# Nanobody design against a Clostridium HicB antitoxin

A phenylalanine on a helix marked this site on the type II toxin-antitoxin system HicB family antitoxin from Clostridium. Around it lay hydrophobic and charged helical residues and a neighbouring strand. All structures and binding effects here were computed, so each is a prediction and none a measurement.

Target: MNVKLKIPVIIYKEGDTFTAEYVGLKNIEYGYSTLEELKKDFIKGIESGIEGLVEHNLSIPDTETIIKELRGELELQSFEMIQSIEFIEYTITA

Starting nanobody: DVQLVESGGGLVQPGGSLRLSCAASESLDDVLLMAWYRQGPGEQRELVAVILLGGRTFYADSVKGRFTISRDNAKNMVYLLMSNLRPEDTAVYYCNREGEPPWGQGTQVTVSS

Modelled complex:
């Protein structure tokens, strides 16, 4: 059985580096030198986030939960640091 | 692929107003995030406004209180109402769905006296 998720990735630019926040997956990956390097890691970042949730006995979030968390992040952050917000589809095979 | 077509840009004086429109080729009913970005001359594209599924909106600090993002799902339209425009708002404005490429041609807004 396949479960499809759309994971919002908030991409921040801080000085000369980029950071990826995988909303809903409790994973933030720092220190990318370029957007290209960061985007190559989207799938790995999602898989790492899911793995961390499982290791800590946390549920995989549904779309409603992910959007609630994205809303919370947007209320807290200055948009000046946000490069983009990109939704990445990911399928979990059961 | 969803097609998004921006329009409504133009030349306007400081303090003026414009309404940008974004026509979508597919339904917006289930779209989680629509956004407006802008890119000024020699600058990187920056996020300006976001509207989430459910209607919640967010804005860059530089445009808060002056810009309003909205959408009309019956017409498959997203809007950016811009008021009290400043020279710093001069840019090509792009409508985008969930960060998904390709980016459209955008619509030019020029604020100059």
């Amino acid at each position: 059985m396949n479960v499809k998720l759309k994971i919002p990735v908030i991409i921040y630019k801080e000085g000369d580096t980029f950071t990826a926040e995988y909303v809903g997956l409790k994973n933030i990956e720092y220190g990318y030198s370029t957007l290209e390097e960061l985007k190559k890691d989207f799938i790995k970042g999602i898989e790492s986030g899911i793995e961390g949730l499982v290791e800590h006995n946390l549920s995989i979030p549904d779309t409603e939960t992910i959007i609630k968390e994205l809303r919370g992040e947007l209320e807290l952050q200055s948009f000046e640091m946000i490069q983009s917000i990109e939704f990445i589809e990911y399928t979990i095979t059961a | 692929d969803v097609q998004l077509v921006e329009s409504g840009g133009g030349l306007v004086q400081p303090g003026g107003s414009l309404r940008l429109s974004c026509a979508a080729s597919e339904s917006l009913d289930d779209v989680l995030l629509m956004a407006w970005y802008r890119q000024g001359p020699g600058e990187q594209r920056e996020l300006v406004a976001v509207i989430l599924l459910g209607g919640r909106t967010f804005y860059a600090d530089s445009v808060k209180g002056r810009f309003t993002i909205s959408r009309d799902n019956a017409k498959n339209m997203v809007y950016l109402l811009m008021s009290n425009l400043r020279p710093e708002d001069t840019a090509v404005y792009y409508c985008n769905r969930e960060g998904e490429p390709p980016w459209g041609q955008g619509t030019q807004v020029t604020v100059s006296s």

Numbering is sequential along each chain. Initially, the binder's CDR2 lay against the target's Arg71, Leu74, Glu75 and Phe79, while CDR1, CDR3 and framework Tyr37 met the target's Lys6 and Ser84–Phe87 strand. Each variant carried binder substitutions made on the running best.

Variant 1. Changing leucine 32 to alanine, phenylalanine 58 to valine, tyrosine 59 to phenylalanine and glutamate 98 to aspartate was predicted to impair binding severely. No reliable complex emerged. Shorter side chains may have cost CDR1 and CDR2 packing, along with CDR3's salt bridge to the target's Lys6.

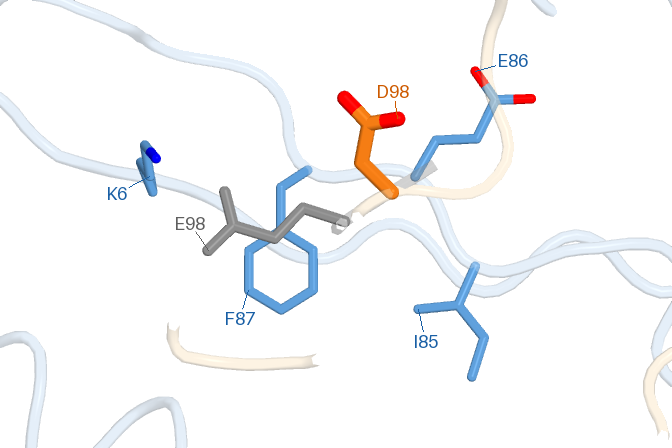
Glutamate 98 to aspartate, overlaid on the earlier pose near target Lys6 and Phe87, with the old side chain gray, the new one orange and target residues blue. In every panel, a dashed line is a polar contact in that particular model; the text follows the consensus of the predictions, so the two can differ.

Variant 2. Glycine 54 to aspartate gave an improved binder in the model. This CDR2 position had made no steady contact, and the new carboxylate formed a salt bridge with the target's Arg71, the likely source of the gain. It became the running best.

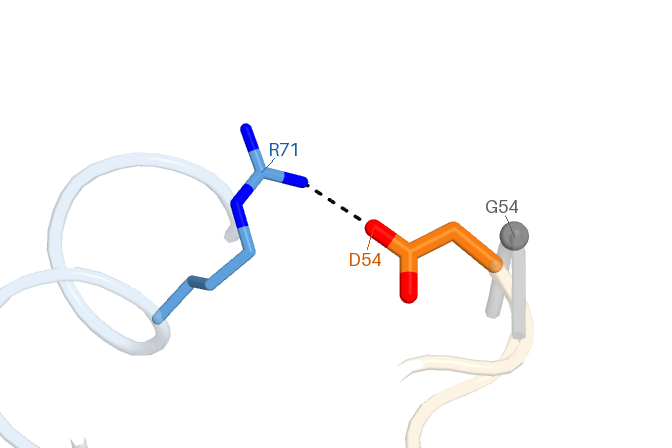
Glycine 54 to aspartate, with target Arg71.

Variant 3. Arginine 56 to glutamine with glycine 99 to phenylalanine was expected to lower affinity sharply. Binder position 56 lost its salt bridge to the target's Glu75. In CDR3, Phe99 packed on the target's Ser84 and Ile85 but gave up glycine's backbone hydrogen bond to Ile85, and other binder residues lost packing along that strand.

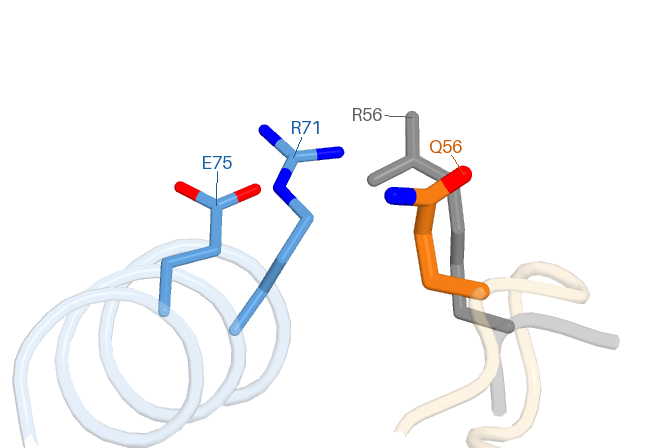
Arginine 56 to glutamine, with target Arg71 and Glu75.

Variant 4. Once arginine 56 to tyrosine, phenylalanine 58 to isoleucine, glutamate 98 to tryptophan and glycine 99 to tyrosine were made, the modelled interaction was badly undermined. The binder could not be placed with confidence. The side chains that had paired with the target's Glu75 and Lys6 were gone, and the CDR3 rings may have crowded the target strand.

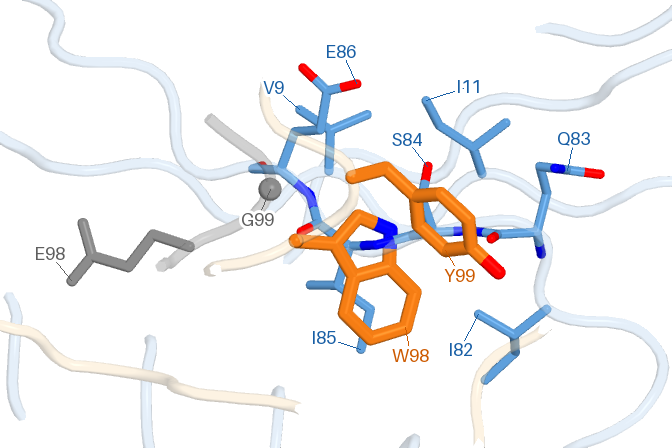
Glutamate 98 to tryptophan and glycine 99 to tyrosine, overlaid on the earlier pose beside target Ile82 to Glu86.

Variant 5. With valine 50 to isoleucine and phenylalanine 58 to histidine in place, the binder was predicted to bind worse. Binder Ile50 added contact with the target's Leu74, but the more polar His58 no longer packed on the target's Arg71 and Glu75. Neither CDR2 substitution was tested alone.

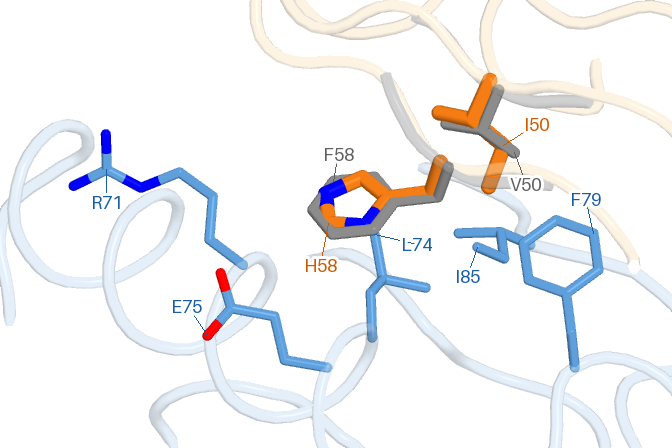
Valine 50 to isoleucine and phenylalanine 58 to histidine, with target Arg71, Leu74, Glu75 and Phe79.

Variant 6. Changing leucine 32 to valine, valine 50 to isoleucine, phenylalanine 58 to tryptophan and arginine 97 to glycine was predicted to weaken binding greatly. A positive charge near the target's Lys6 was removed, but added bulk in CDR2 may have outweighed any relief. Without a dependable pose, the cause stayed unclear.

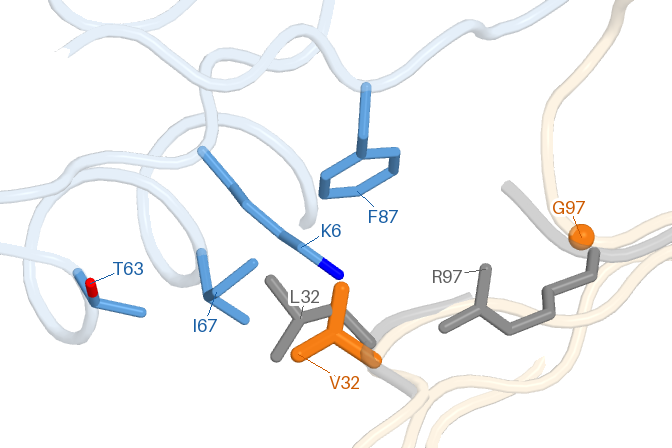
Leucine 32 to valine and arginine 97 to glycine, overlaid on the earlier pose near target Lys6, Ile67 and Phe87.

Variant 7. Leucine 33 to serine with tyrosine 59 to glutamine gave a compromised binder in the model. Leu33 in CDR1 had covered the target's Ile85 and Phe87, whereas serine reached only Phe87. Binder position 59 merely grazed the target either way, so lost hydrophobic cover seemed the likelier cause.

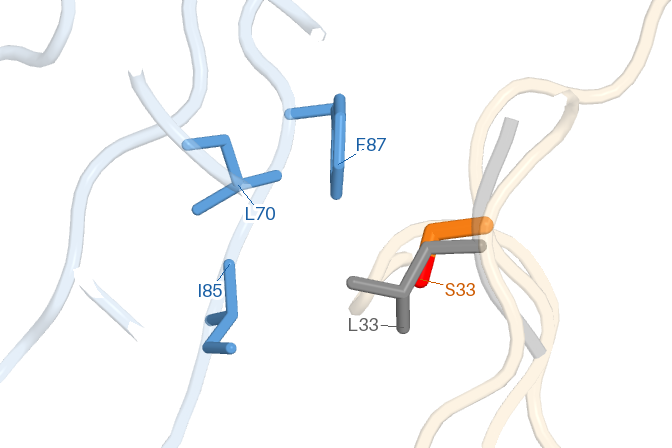
Leucine 33 to serine, with target Leu70, Ile85 and Phe87.

Variant 8. Glycine 99 to phenylalanine was expected to lower affinity drastically. Binder Gly99 had hydrogen-bonded to the backbone of the target's Ile85, and the variant had no credible pose. The ring probably obstructed this close backbone approach, which could also account for variant 3.

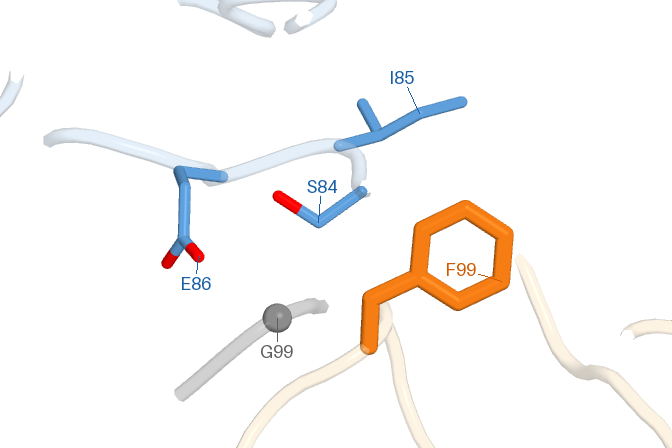
Glycine 99 to phenylalanine, with target Ser84, Ile85 and Glu86.

Variant 9. Once arginine 56 to serine and tyrosine 59 to glycine were made, the modelled interaction was strengthened. Binder Ser56 gave up the salt bridge to the target's Glu75 but still touched the target's Arg71, now without a like charge. That relief may have helped, as may new packing of binder Leu32 and Leu52 on target Thr63 and Leu74, respectively. Both substitutions were carried forward.

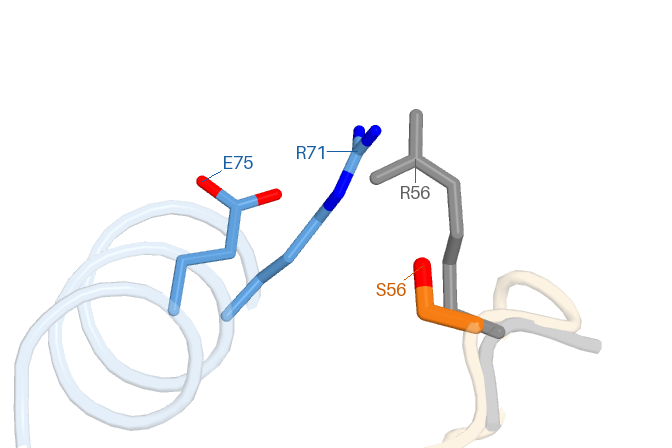
Arginine 56 to serine, with target Arg71 and Glu75.

Variant 10. With aspartate 54 to leucine, phenylalanine 58 to tyrosine, glycine 59 to serine and glycine 99 to aspartate in place, predicted binding was far worse. The model found no convincing arrangement. An acid had been removed near the target's Arg71 and another placed near its Glu86, both plausibly unfavorable.

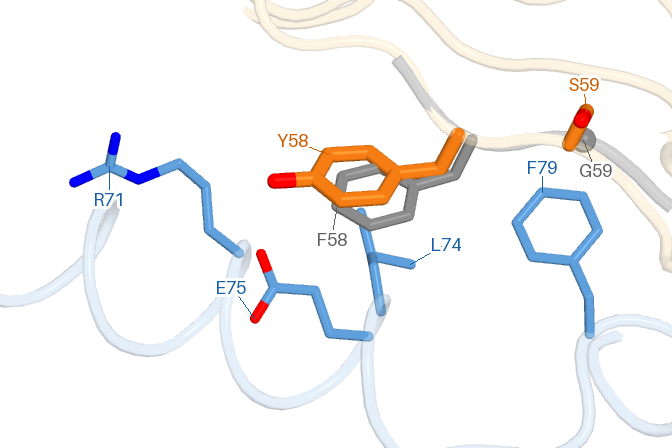
Phenylalanine 58 to tyrosine and glycine 59 to serine, with target Arg71, Leu74, Glu75 and Phe79.

Variant 11. Changing leucine 33 to tyrosine, aspartate 54 to serine, glycine 59 to serine and glutamate 100 to leucine was predicted to impair binding. Binder Tyr33 still covered the target's Ile85 and Phe87. Light contacts from binder positions 54 and 100 to target Arg71 and Lys6 disappeared, suggesting that losing acids near these basic residues hurt.

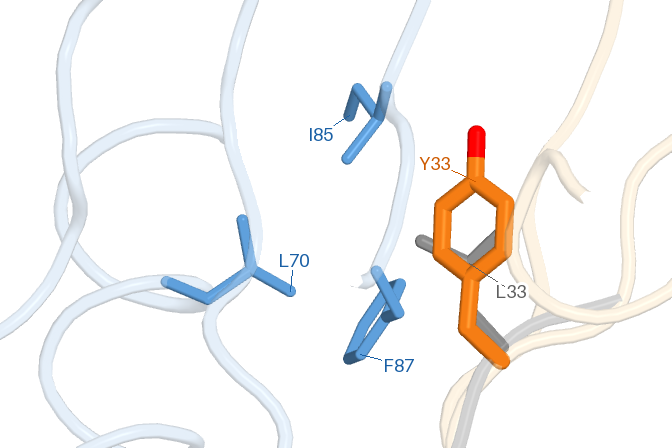
Leucine 33 to tyrosine, with target Leu70, Ile85 and Phe87.

Variant 12. Valine 50 to tyrosine with phenylalanine 58 to serine gave a heavily compromised binder in the model. Binder Ser58 kept only the target's Phe79, while Tyr50 spread onto the target's Leu74 and Ile85. Binder Leu47 and Leu52 lost packing on those same residues, suggesting that the ring displaced its neighbours.

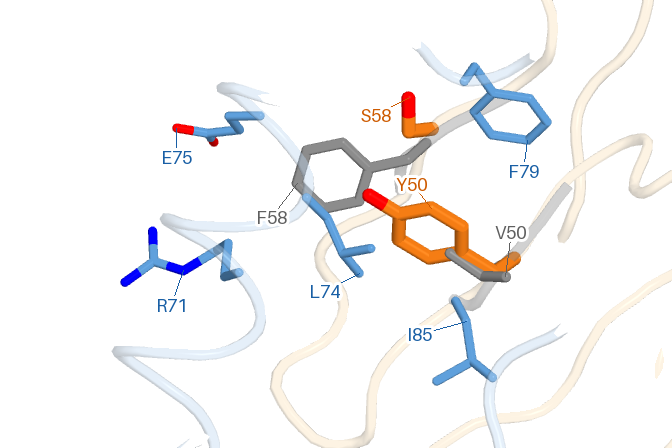
Valine 50 to tyrosine and phenylalanine 58 to serine, with target Leu74, Phe79 and Ile85.

Variant 13. Leucine 32 to asparagine was expected to leave affinity about the same. This CDR1 residue lost the target's Lys6 and Thr63 but kept its Ile67 and Phe87, so the lost contacts apparently mattered little. The running best stood.

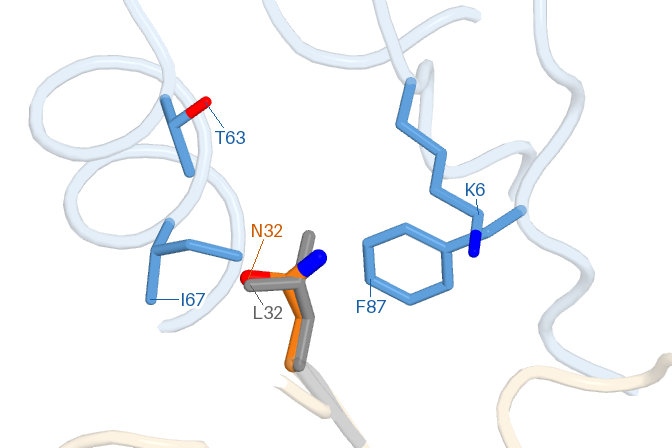
Leucine 32 to asparagine, with target Lys6, Thr63, Ile67 and Phe87.

Variant 14. Once leucine 32 to glutamate, aspartate 54 to glycine, phenylalanine 58 to lysine and glycine 59 to tyrosine were made, the modelled interaction was severely undermined. Near the target's Arg71, the binder lost an acid and gained a base, probably a poor exchange. Binder Tyr37 also lost its hydrogen bond to the target's Ile85, although Gly99 regained its own.

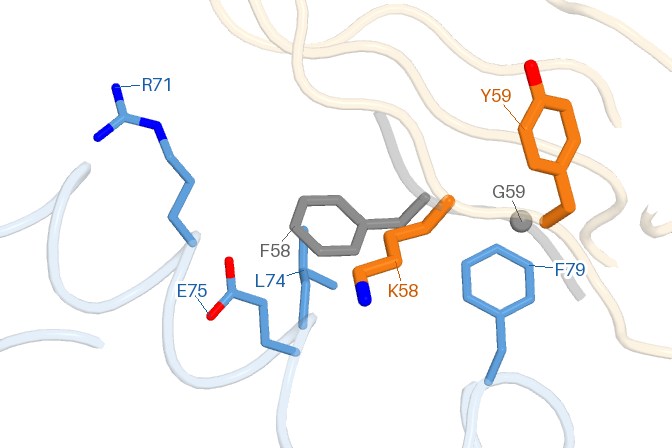
Phenylalanine 58 to lysine and glycine 59 to tyrosine, with target Arg71, Leu74, Glu75 and Phe79.

Variant 15. With leucine 32 to isoleucine, phenylalanine 58 to serine, glycine 59 to tyrosine and proline 101 to glutamate in place, predicted binding was better. Binder Ile32 kept the target's Ile67 and Phe87, Ser58 kept only its Phe79, and Glu101 brushed its Lys39. Binder Val50 gained packing on the target's Leu74, and binder Leu53 and Asp54 on its Ile67, so CDR2 may have settled more snugly. No single substitution could be credited, and all were carried forward.

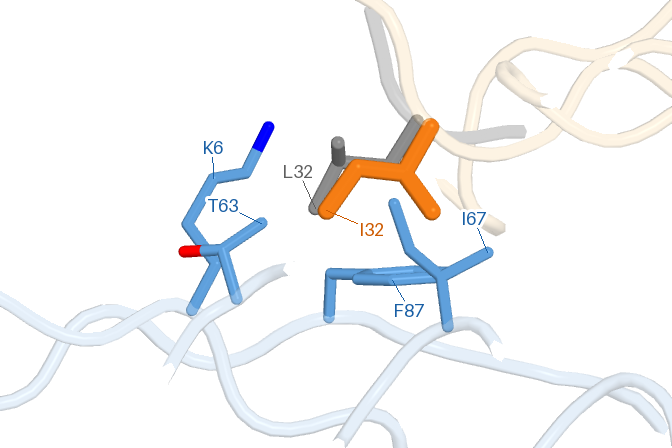
Leucine 32 to isoleucine, with target Lys6, Thr63, Ile67 and Phe87.

Variant 16. Leucine 28 to isoleucine was predicted to make little difference to binding. Neither side chain at this CDR1 position made steady contact with the target, and the substitution was not kept.

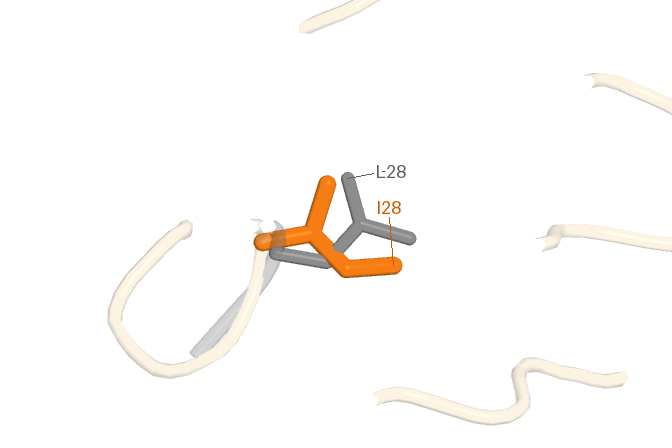
Leucine 28 to isoleucine, with no target residue close enough to draw.

Variant 17. Valine 50 to aspartate, serine 56 to glutamine, tyrosine 59 to phenylalanine and glycine 99 to serine gave a much weaker binder in the model. Binder Asp50 scarcely touched the target's Leu74 and Phe79, a hydrophobic patch ill suited to a charge. Binder Ser99 hydrogen-bonded to the target's Ile85, but binder Tyr37 lost its hold on that strand.

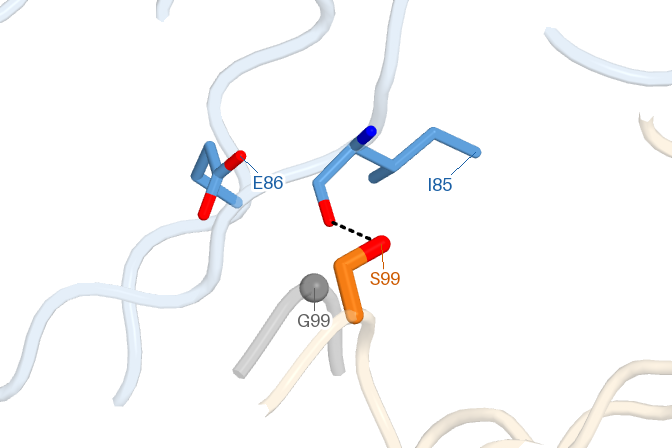
Glycine 99 to serine, with target Ile85 and Glu86.

Variant 18. Leucine 53 to asparagine with glycine 99 to aspartate was expected to lower affinity. Binder Asn53 only grazed the target's Ile67, where leucine had packed. Binder Asp99 lay along the target's Ser84 to Glu86 and hydrogen-bonded to Ile85, but binder Tyr37 again lost its strand contacts, perhaps pushed aside.

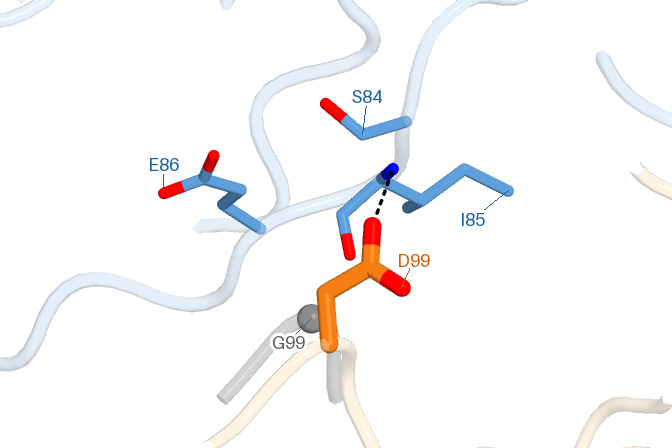
Glycine 99 to aspartate, with target Ser84, Ile85 and Glu86.

The best design was variant 15, predicted to bind far better than the start and with a confidently modelled interface. It differed from the start at Ile32, Asp54, Ser56, Ser58 and Glu101.

Final nanobody: DVQLVESGGGLVQPGGSLRLSCAASESLDDVILMAWYRQGPGEQRELVAVILLDGSTSYADSVKGRFTISRDNAKNMVYLLMSNLRPEDTAVYYCNREGEEPWGQGTQVTVSS

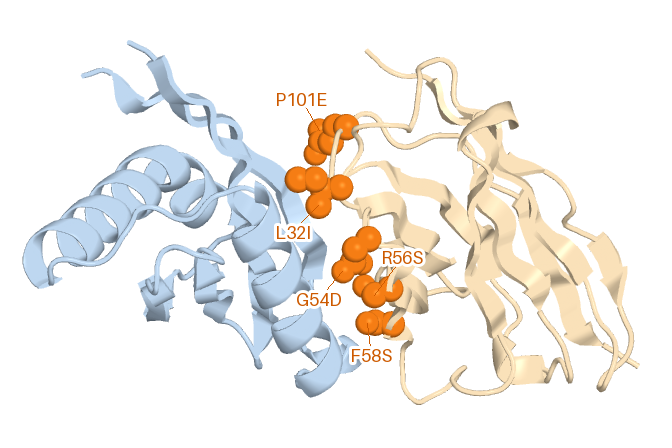
The final complex, with the target pale blue, the binder pale orange and side chains that differ from the start as orange spheres.

Along the target's Ser84–Phe87 strand, the predictions favored close backbone pairing through binder Gly99 and Glu98, with Glu98 also bridging to the target's Lys6. Binder Tyr37 added a hydrogen bond, and Leu33 gave hydrophobic cover. Every variant with a side chain at binder position 99 fared worse, though only phenylalanine was tested alone.

On the target's helices, the predictions favored aliphatic binder residues at positions 47, 50, 52 and 53, against target Ile67, Leu70, Leu74 and Phe79. The target's Arg71 was best met by an acid at binder position 54. Serines sufficed at binder positions 56 and 58, and position 32 tolerated some variety. The predictions argued against crowding the strand and, less directly, against bulk or charge at binder position 50 and positive charge near the target's Arg71.